# Fitting a minibinder to a Burkholderiales transmembrane protein

This site posed a problem of mixed chemistry. Its strands and helices presented methionines, isoleucines and small alanines alongside arginine, lysine and glutamate, so a binder had to cover nonpolar surface without stranding polar groups. The target was a transmembrane protein from Burkholderiales, possibly just one domain of it, and the binder was a 63-residue miniprotein. All structures and changes in binding described here were predicted, and none was measured.

Target sequence: MHTKIITLLRTTVGAAVAAAAFSGCSPKFDWRDFRSAEAPYAVLFPGKPATHTRSISLGGETVKMQMAAAEVDGVTFAVGAAEMADAAHAQAAIAAMKNTMVANIGGTVTSEKQASAAAASGGVSQQQQSIDVEAKGTRNGEALRLVGRFIAKDKRVYQLIVIGKDQHMVNDEIETFMRSFKLN

Starting binder: MRKIKVKVVERRNPDTGERYYYIEVYDDNGDELFDPGFAFPFKDDDEVDEFIEFLKEVFENKD

Computed backbone of the complex, before any changes:
């Protein structure tokens, strides 16, 4: 077993919000525009996102997944994007992506919705499929929640993930993230 | 900004014998942090090291 422990000391200055003020000093969620030219997409993150690209196995293919993520109060907001060999592989891959994410938290799906959309522009039809899921898990006696959207459009796949302890998951902010996602 | 602790765990695929790695990420209080890539195992230590630098940017280098 290889174990790496990396510890960097950080000082967090907590600002006490006076109850009488009700305005608070700064919002916990500092929404920022993010645009990926490579994938392409635009989305709002609740802080400054970091980016990374790594090779992963999806649906029997090795693909490069481009990742962007930000974290607030133990809740991670992330977008992953990859290009599959063709549209059929992309459509098959989003089910595998969903199953993998749910399984990795030992989760139980509490909601799942699938959608297919065709858009016509100038006589050209584009095919898009999506899977929206919510799942709950338990770790060390604490409730976890996963909110995911997995999209196949042409040969590209996208995953939108919000994950954290259920007590820290704020529905309005999760919806802000999910609704902000735009394909270009 | 906070500091993180990363635990790297080696596993073997029981069918192929291939080694792979996954990670667990924790804050100063021992609470788990959820990385955006924890669903995908790592092939080697170099890939893990690169991903750890990404996690520092996500969890430690925030504005």
């Amino acid at each position: 077993m290889h174990t790496k422990i990396i510890t960097l000391l950080r000082t967090t200055v907590g600002a006490a919000v006076a109850a009488a003020a009700f305005s608070g000093c700064s919002p916990k969620f500092d929404w920022r525009d993010f645009r990926s030219a490579e994938a392409p997409y635009a989305v709002l993150f609740p802080g400054k996102p970091a980016t990374h690209t790594r090779s992963i196995s999806l649906g029997g293919e090795t693909v490069k997944m481009q990742m962007a993520a930000a974290e607030v109060d133990g809740v991670t907001f992330a977008v992953g994007a990859a290009e599959m060999a063709d549209a059929a592989h992309a459509q098959a891959a989003i089910a595998a992506m969903k199953n993998t994410m749910v399984a990795n938290i030992g989760g139980t799906v509490t909601s799942e919705k699938q959608a297919s959309a065709a858009a016509a522009s100038g006589g050209v039809s584009q095919q898009q499929q999506s899977i929206d899921v919510e799942a709950k898990g338990t770790r060390n006696g604490e409730a976890l929640r996963l909110v995911g959207r997995f999209i196949a459009k042409d040969k590209r796949v996208y995953q939108l993930i919000v994950i954290g302890k259920d007590q820290h998951m704020v529905n309005d902010e999760i919806e802000t993230f999910m609704r902000s996602f735009k394909l270009n | 900004m906070r500091k993180i602790k990363v635990k790297v765990v080696e596993r073997r695929n029981p069918d192929t014998g291939e080694r792979y790695y996954y990670i667990e990420v924790y804050d100063d209080n021992g609470d788990e942090l959820f990385d955006p890539g924890f669903a995908f195992p790592f092939k080697d230590d170099d890939e893990v090291d690169e991903f750890i630098e990404f996690l520092k940017e996500v969890f430690e280098n925030k504005d």

The binder met the target mainly through a long loop and the helix after it. Each mutant was made from, and compared with, the best design so far, called the template. All substitutions were in the binder.

## 1. E32Q and A39L

In the loop, E32 formed a salt bridge with the target's R139, and A39 rested against its helical residues M101 and N104. The mutant was expected to be a stronger binder and became the template. Q32 still touched R139, without the charge pairing, while L39 found no lasting partner. The binder shifted, bringing its P36 against the target's I161 and into a backbone hydrogen bond with Q159. That reseating may have mattered more than either new side chain.

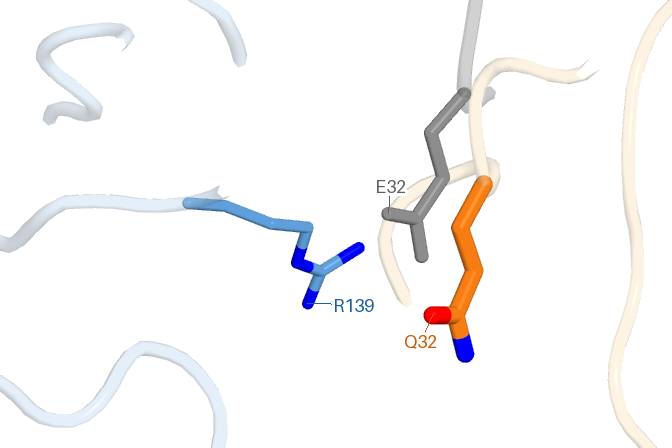
E32Q beside R139, with the old side chain gray, the new one orange and target residues blue. Here and below, any dashes link polar atoms that lie close in one sampled model; a bond that most other predictions lack is treated as absent in the text.

## 2. F54H

F54, on the binder's helix, lay across the target's A50, T51 and H52. With histidine there, the design was less likely to bind, by the model, and the template stayed. H54 reached the same residues in a shifted pose. Its smaller, more polar ring probably covered this strand less well.

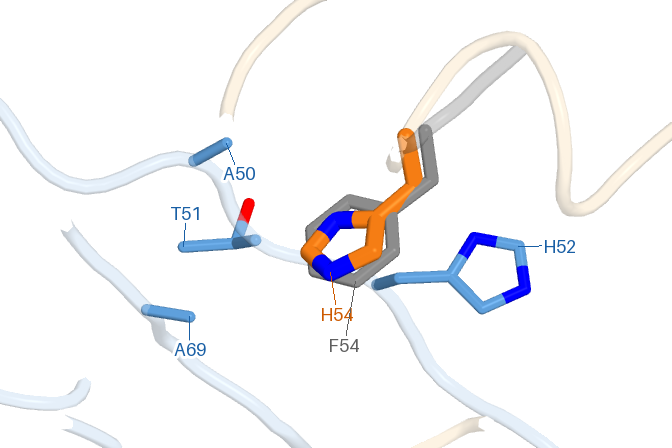
F54H near target A50, T51, H52 and A69, with the old binder overlaid on the new pose.

## 3. D35N and F40Y

Both sites were in the loop, where D35 hydrogen-bonded to the target's N104. F40 contacted the target's I56, M65 and M67, and its backbone bonded to R54. Predicted binding was essentially unchanged, so neither substitution was kept. As the pose moved, Y40 gained a hydrogen bond to the target's Q159, while N35 lost N104 and only grazed T76. A gain and a loss may have cancelled.

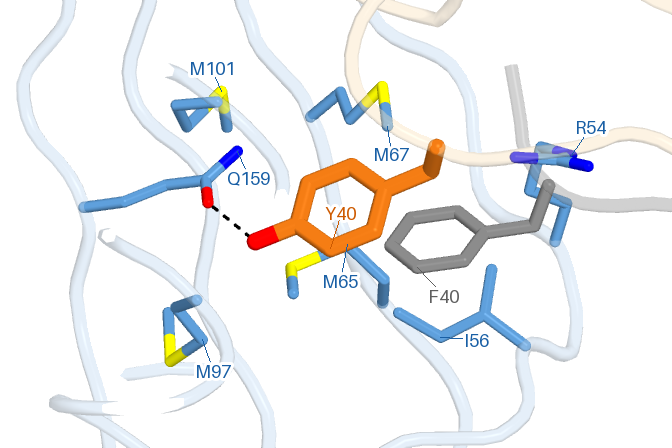
F40Y among target R54, I56, M65, M67, M97, M101 and Q159.

## 4. F38A

The loop's F38 nestled among the target's M65, M67, A78, V79 and G80. The alanine mutant was expected to be a stronger binder and replaced the template. A38 itself made no persistent contact, but the binder resettled: P36 reached the target's M101, D31 lay against K165, and the F34 backbone bonded to T76. Despite its many neighbours, the ring had perhaps kept the rest of the loop from seating well.

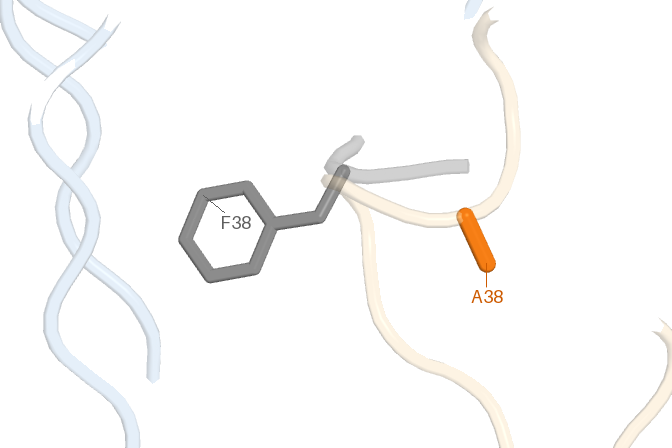
F38A, with the old binder overlaid on the new pose and no target residue near enough to draw.

## 5. R2F and F54M

R2, near the binder's N terminus, paired with the target's E71, and F54 covered its A50 to H52 stretch. By the model, this mutant was far less likely to bind, and it was dropped. No reliable pose emerged, so its contacts could not be read. Losing the salt bridge, trading a flat ring for a flexible chain, or both could have been responsible.

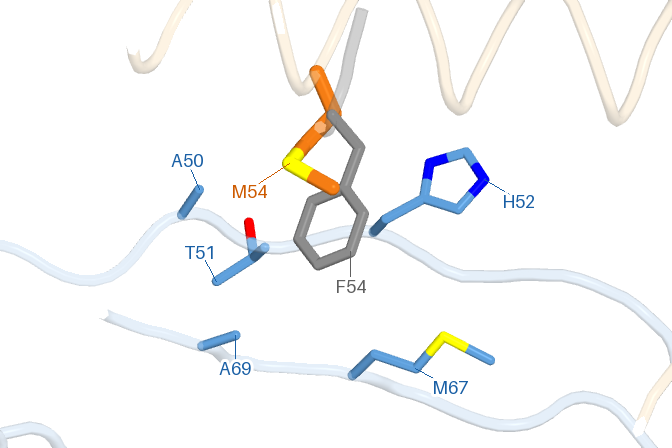
F54M near target A50, T51, H52, M67 and A69, with the mutant overlaid on the earlier pose.

## 6. L39E and E47Y

L39 by now touched the target's M101 and N104, while E47, on the binder's helix, formed a salt bridge with R54. The pair left the design about as likely to bind, by the model, and the template stood. In a shifted pose, E39 added contact with the target's T100 and a hydrogen bond to Q159. Y47 left R54 for the target's H2 and K4. The new contacts may have offset the lost salt bridge.

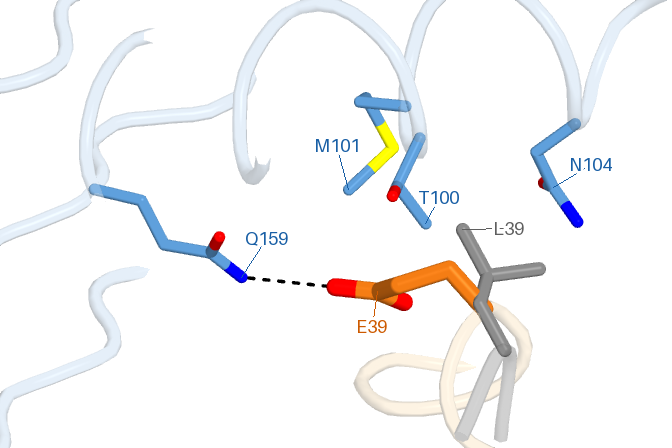
L39E beside target T100, M101, N104 and Q159.

## 7. F42D and F51V

F42, in the loop, leaned on the target's R54, and the helical F51 touched both R54 and H52. A weaker binder was expected, and neither substitution was retained. D42 found no stable partner despite its complementary charge, and V51 kept only R54. The altered pose also put the binder's R11 near the like-charged R139 of the target. Rings can lie along an arginine side chain, a cover these smaller residues probably could not supply.

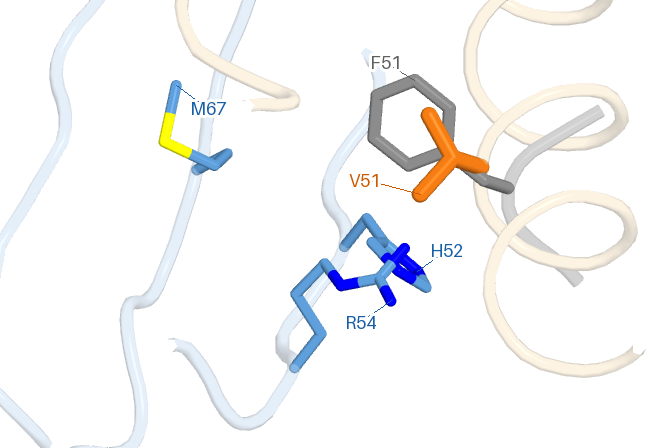
F51V near target H52, R54 and M67.

## 8. F34W and F42L

F34 sat against the target's R139, L144 and I163, with its backbone bonded to T76, and F42 flanked R54. The model made this mutant less likely to bind, so it was set aside. W34 kept the backbone bond and reached the target's N104 and I105 but left L144, while L42 still touched R54. The binder's P36 lost M101 and I161, and its G37 lost a backbone bond to R54. The larger indole may have displaced the loop, though L42 could also have contributed.

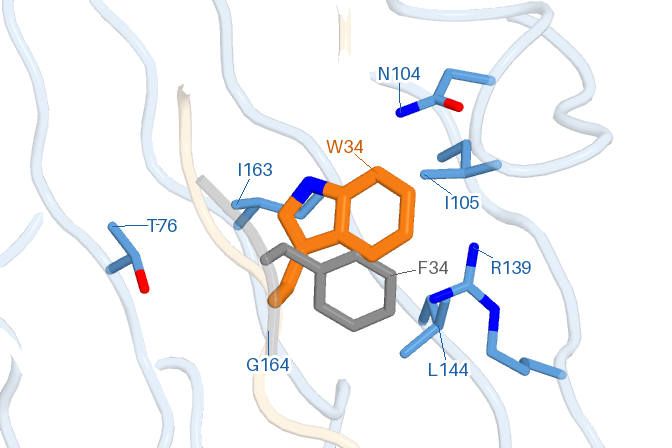
F34W among target T76, N104, I105, R139, L144, I163 and G164.

## 9. Q32E

The template's Q32 touched and hydrogen-bonded to the target's R139. Restoring glutamate was expected to make neither a stronger nor a weaker binder, and glutamine stayed. The salt bridge returned, while the binder's P36 lost the target's M101. The charge pair seemed to add little, perhaps because water competes for both partners.

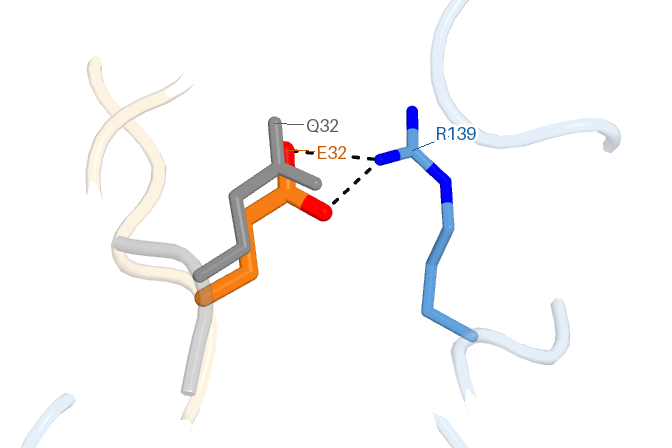
Q32E beside target R139.

## 10. L39A and F40Y

L39 rested on the target's M101 and N104. F40 contacted the target's I56, L58 and M101, with its backbone bonded to R54. This mutant was more likely to bind, by the model, and became the template. A39 kept both of leucine's partners. Y40 kept phenylalanine's, added M65 and T100, and hydrogen-bonded to Q159.

Tyrosine plausibly suited a nonpolar pocket with a polar group within reach. It had brought no net gain in mutant 3, however, alongside N35, F38 and L39. Its benefit may have depended on its neighbours, and it could not be separated from that of A39.

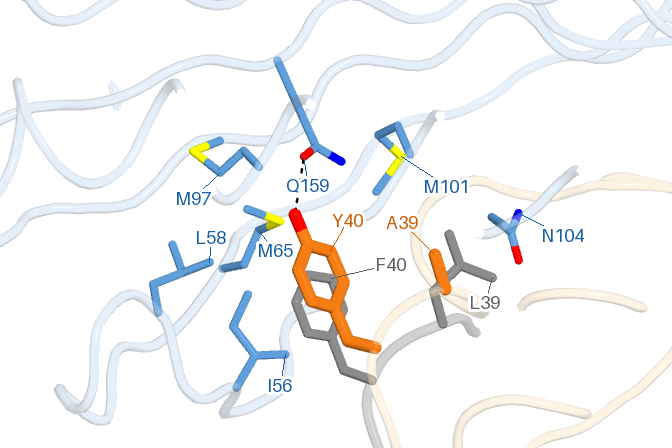
F40Y and L39A among target I56, L58, M65, M97, M101, N104 and Q159.

## 11. F54Y

F54 still covered the target's A50, T51 and H52. Tyrosine left the expected binding strength about level and was not adopted. Y54 kept the same partners and gained no hydrogen bond. Taken with the histidine result, this suggested that the six-membered ring did the work.

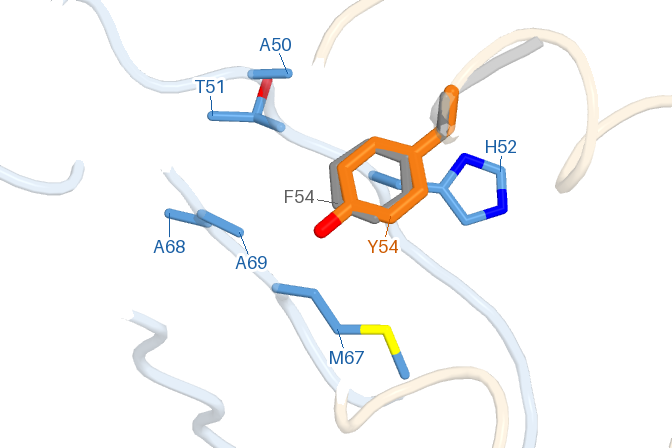
F54Y near target A50, T51, H52, M67, A68 and A69.

## 12. Y26F

Y26, on the binder's second strand, only brushed the target's loop residue N140. The mutant was about as likely to bind, by the model, and the template remained. F26 was just as peripheral, so the hydroxyl had apparently contributed little.

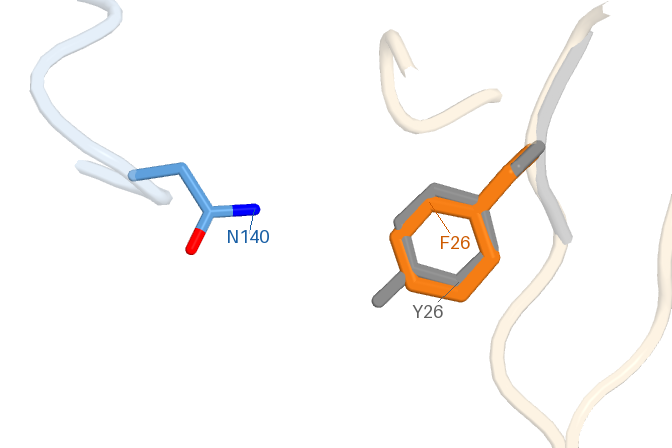
Y26F near target N140.

## 13. P36H and E50G

The loop's P36 fitted among the target's A78, M101, I161 and I163, whereas the helical E50 grazed H52. Together the substitutions were expected to give a weaker binder and were discarded. H36 hydrogen-bonded to the backbone of the target's V79 and reached M67 and Q159, but lost M101 and I163. G50 remained marginal. A polar ring may have suited this greasy hollow poorly, and glycine may have loosened the helix.

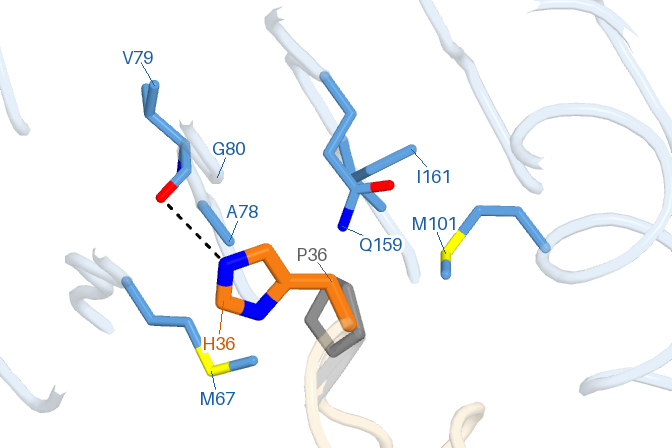
P36H among target M67, A78, V79, G80, M101, Q159 and I161.

## 14. Q32N and L33F

These loop neighbours only skimmed the target, Q32 at R139 and L33 at G74. Binding became less likely, by the model, and the template held. The pose moved, with N32 hydrogen-bonding to the target's N140 and F33 lying against E71. The added contacts did not readily explain the decline.

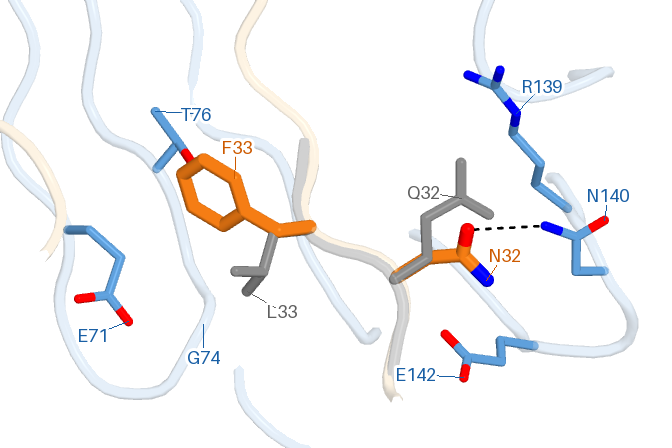
Q32N and L33F near target E71, G74, T76, R139, N140 and E142.

## 15. L33M and D35G

L33 grazed the target's G74, and D35 lightly touched its A69 and T76. This mutant was expected to be a weaker binder and was not kept. M33 met the target's E71, G35 had no regular partner, and the binder's D27 gained a salt bridge to K165. Meanwhile P36 lost the target's M101, I161 and I163. A flexible glycine next door may have unseated the proline, although M33 could have shared the blame.

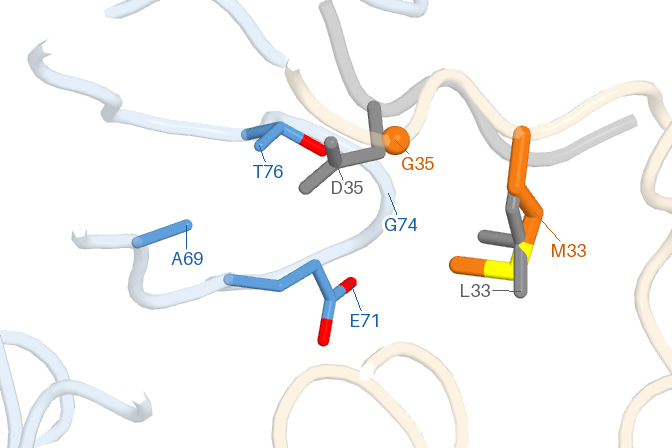
L33M and D35G near target A69, E71, G74 and T76.

## 16. M1D and G37L

The binder's M1 had no consistent target contact, and the loop's G37 bonded to the target's R54 through its backbone. The model found the mutant no more or less likely to bind, leaving the template in place. D1 stayed free. L37 kept the bond and added contacts with the target's R54, M65 and M67, but P36, A39 and Y40 lost I163, M101 and M65, respectively. The leucine seemed to gain contact at its neighbours' expense.

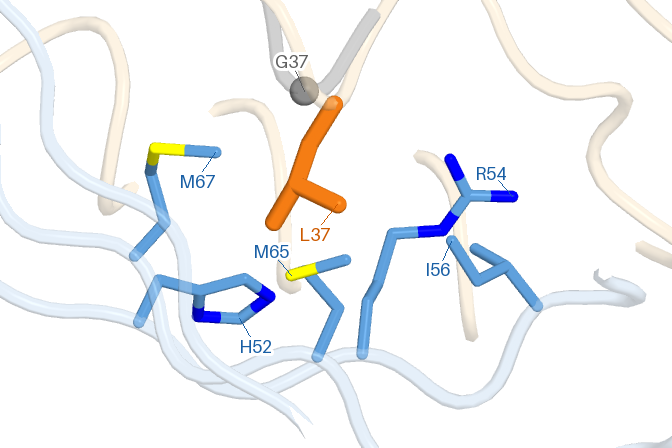
G37L near target H52, R54, I56, M65 and M67.

## What the predictions favor

The best design was mutant 10, which carried E32Q, F38A and F40Y, with position 39 back at alanine. It was expected to be a far stronger binder than the starting design, and its interface was modelled with confidence.

Final binder: MRKIKVKVVERRNPDTGERYYYIEVYDDNGDQLFDPGAAYPFKDDDEVDEFIEFLKEVFENKD

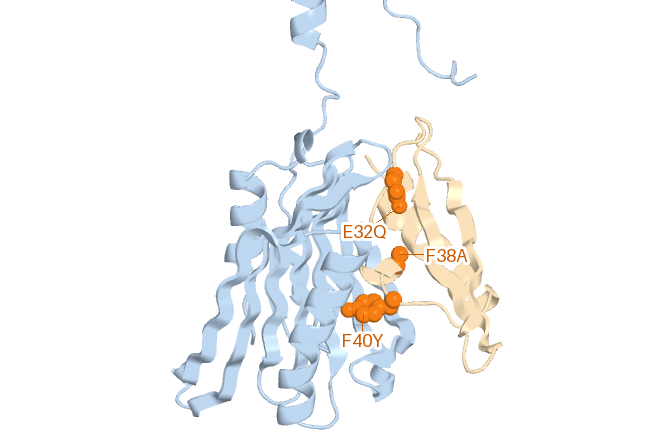
The final complex, with the target pale blue, the binder pale orange and side chains that differ from the start as orange spheres.

The predictions favored a closely seated loop. The binder's F34 lay against the target's I105, L144 and I163, and P36 filled the hollow formed by A78, M101, I161 and I163. Alanine at 38 had the clearest support, being the only gain from a lone substitution. A small residue at 39 went well with tyrosine at 40, which combined nonpolar contact with a hydrogen bond to the target's Q159. Backbone bonds tied binder position 34 to the target's T76, and positions 37, 40 and 41 to its R54.

Beyond that stretch, the model favored phenylalanine or tyrosine at binder position 54, over the target's A50 to H52, and probably rings at 42 and 51, beside its R54. The final design also retained salt bridges from R2 and K62 to the target's E71, D31 to K165, E47 to R54, and D63 to R32, though none was tested alone. Position 32 accepted glutamine or glutamate.

The choices to avoid, on these predictions, were phenylalanine at 38 and histidine at 54. Bulk at 33 or 34, glycine at 35 or 50, histidine at 36 and the R2F and F54M combination were also suspect, but appeared only in paired changes. Extra contacts were a poor guide on their own, especially when they came at the expense of the rest of the loop.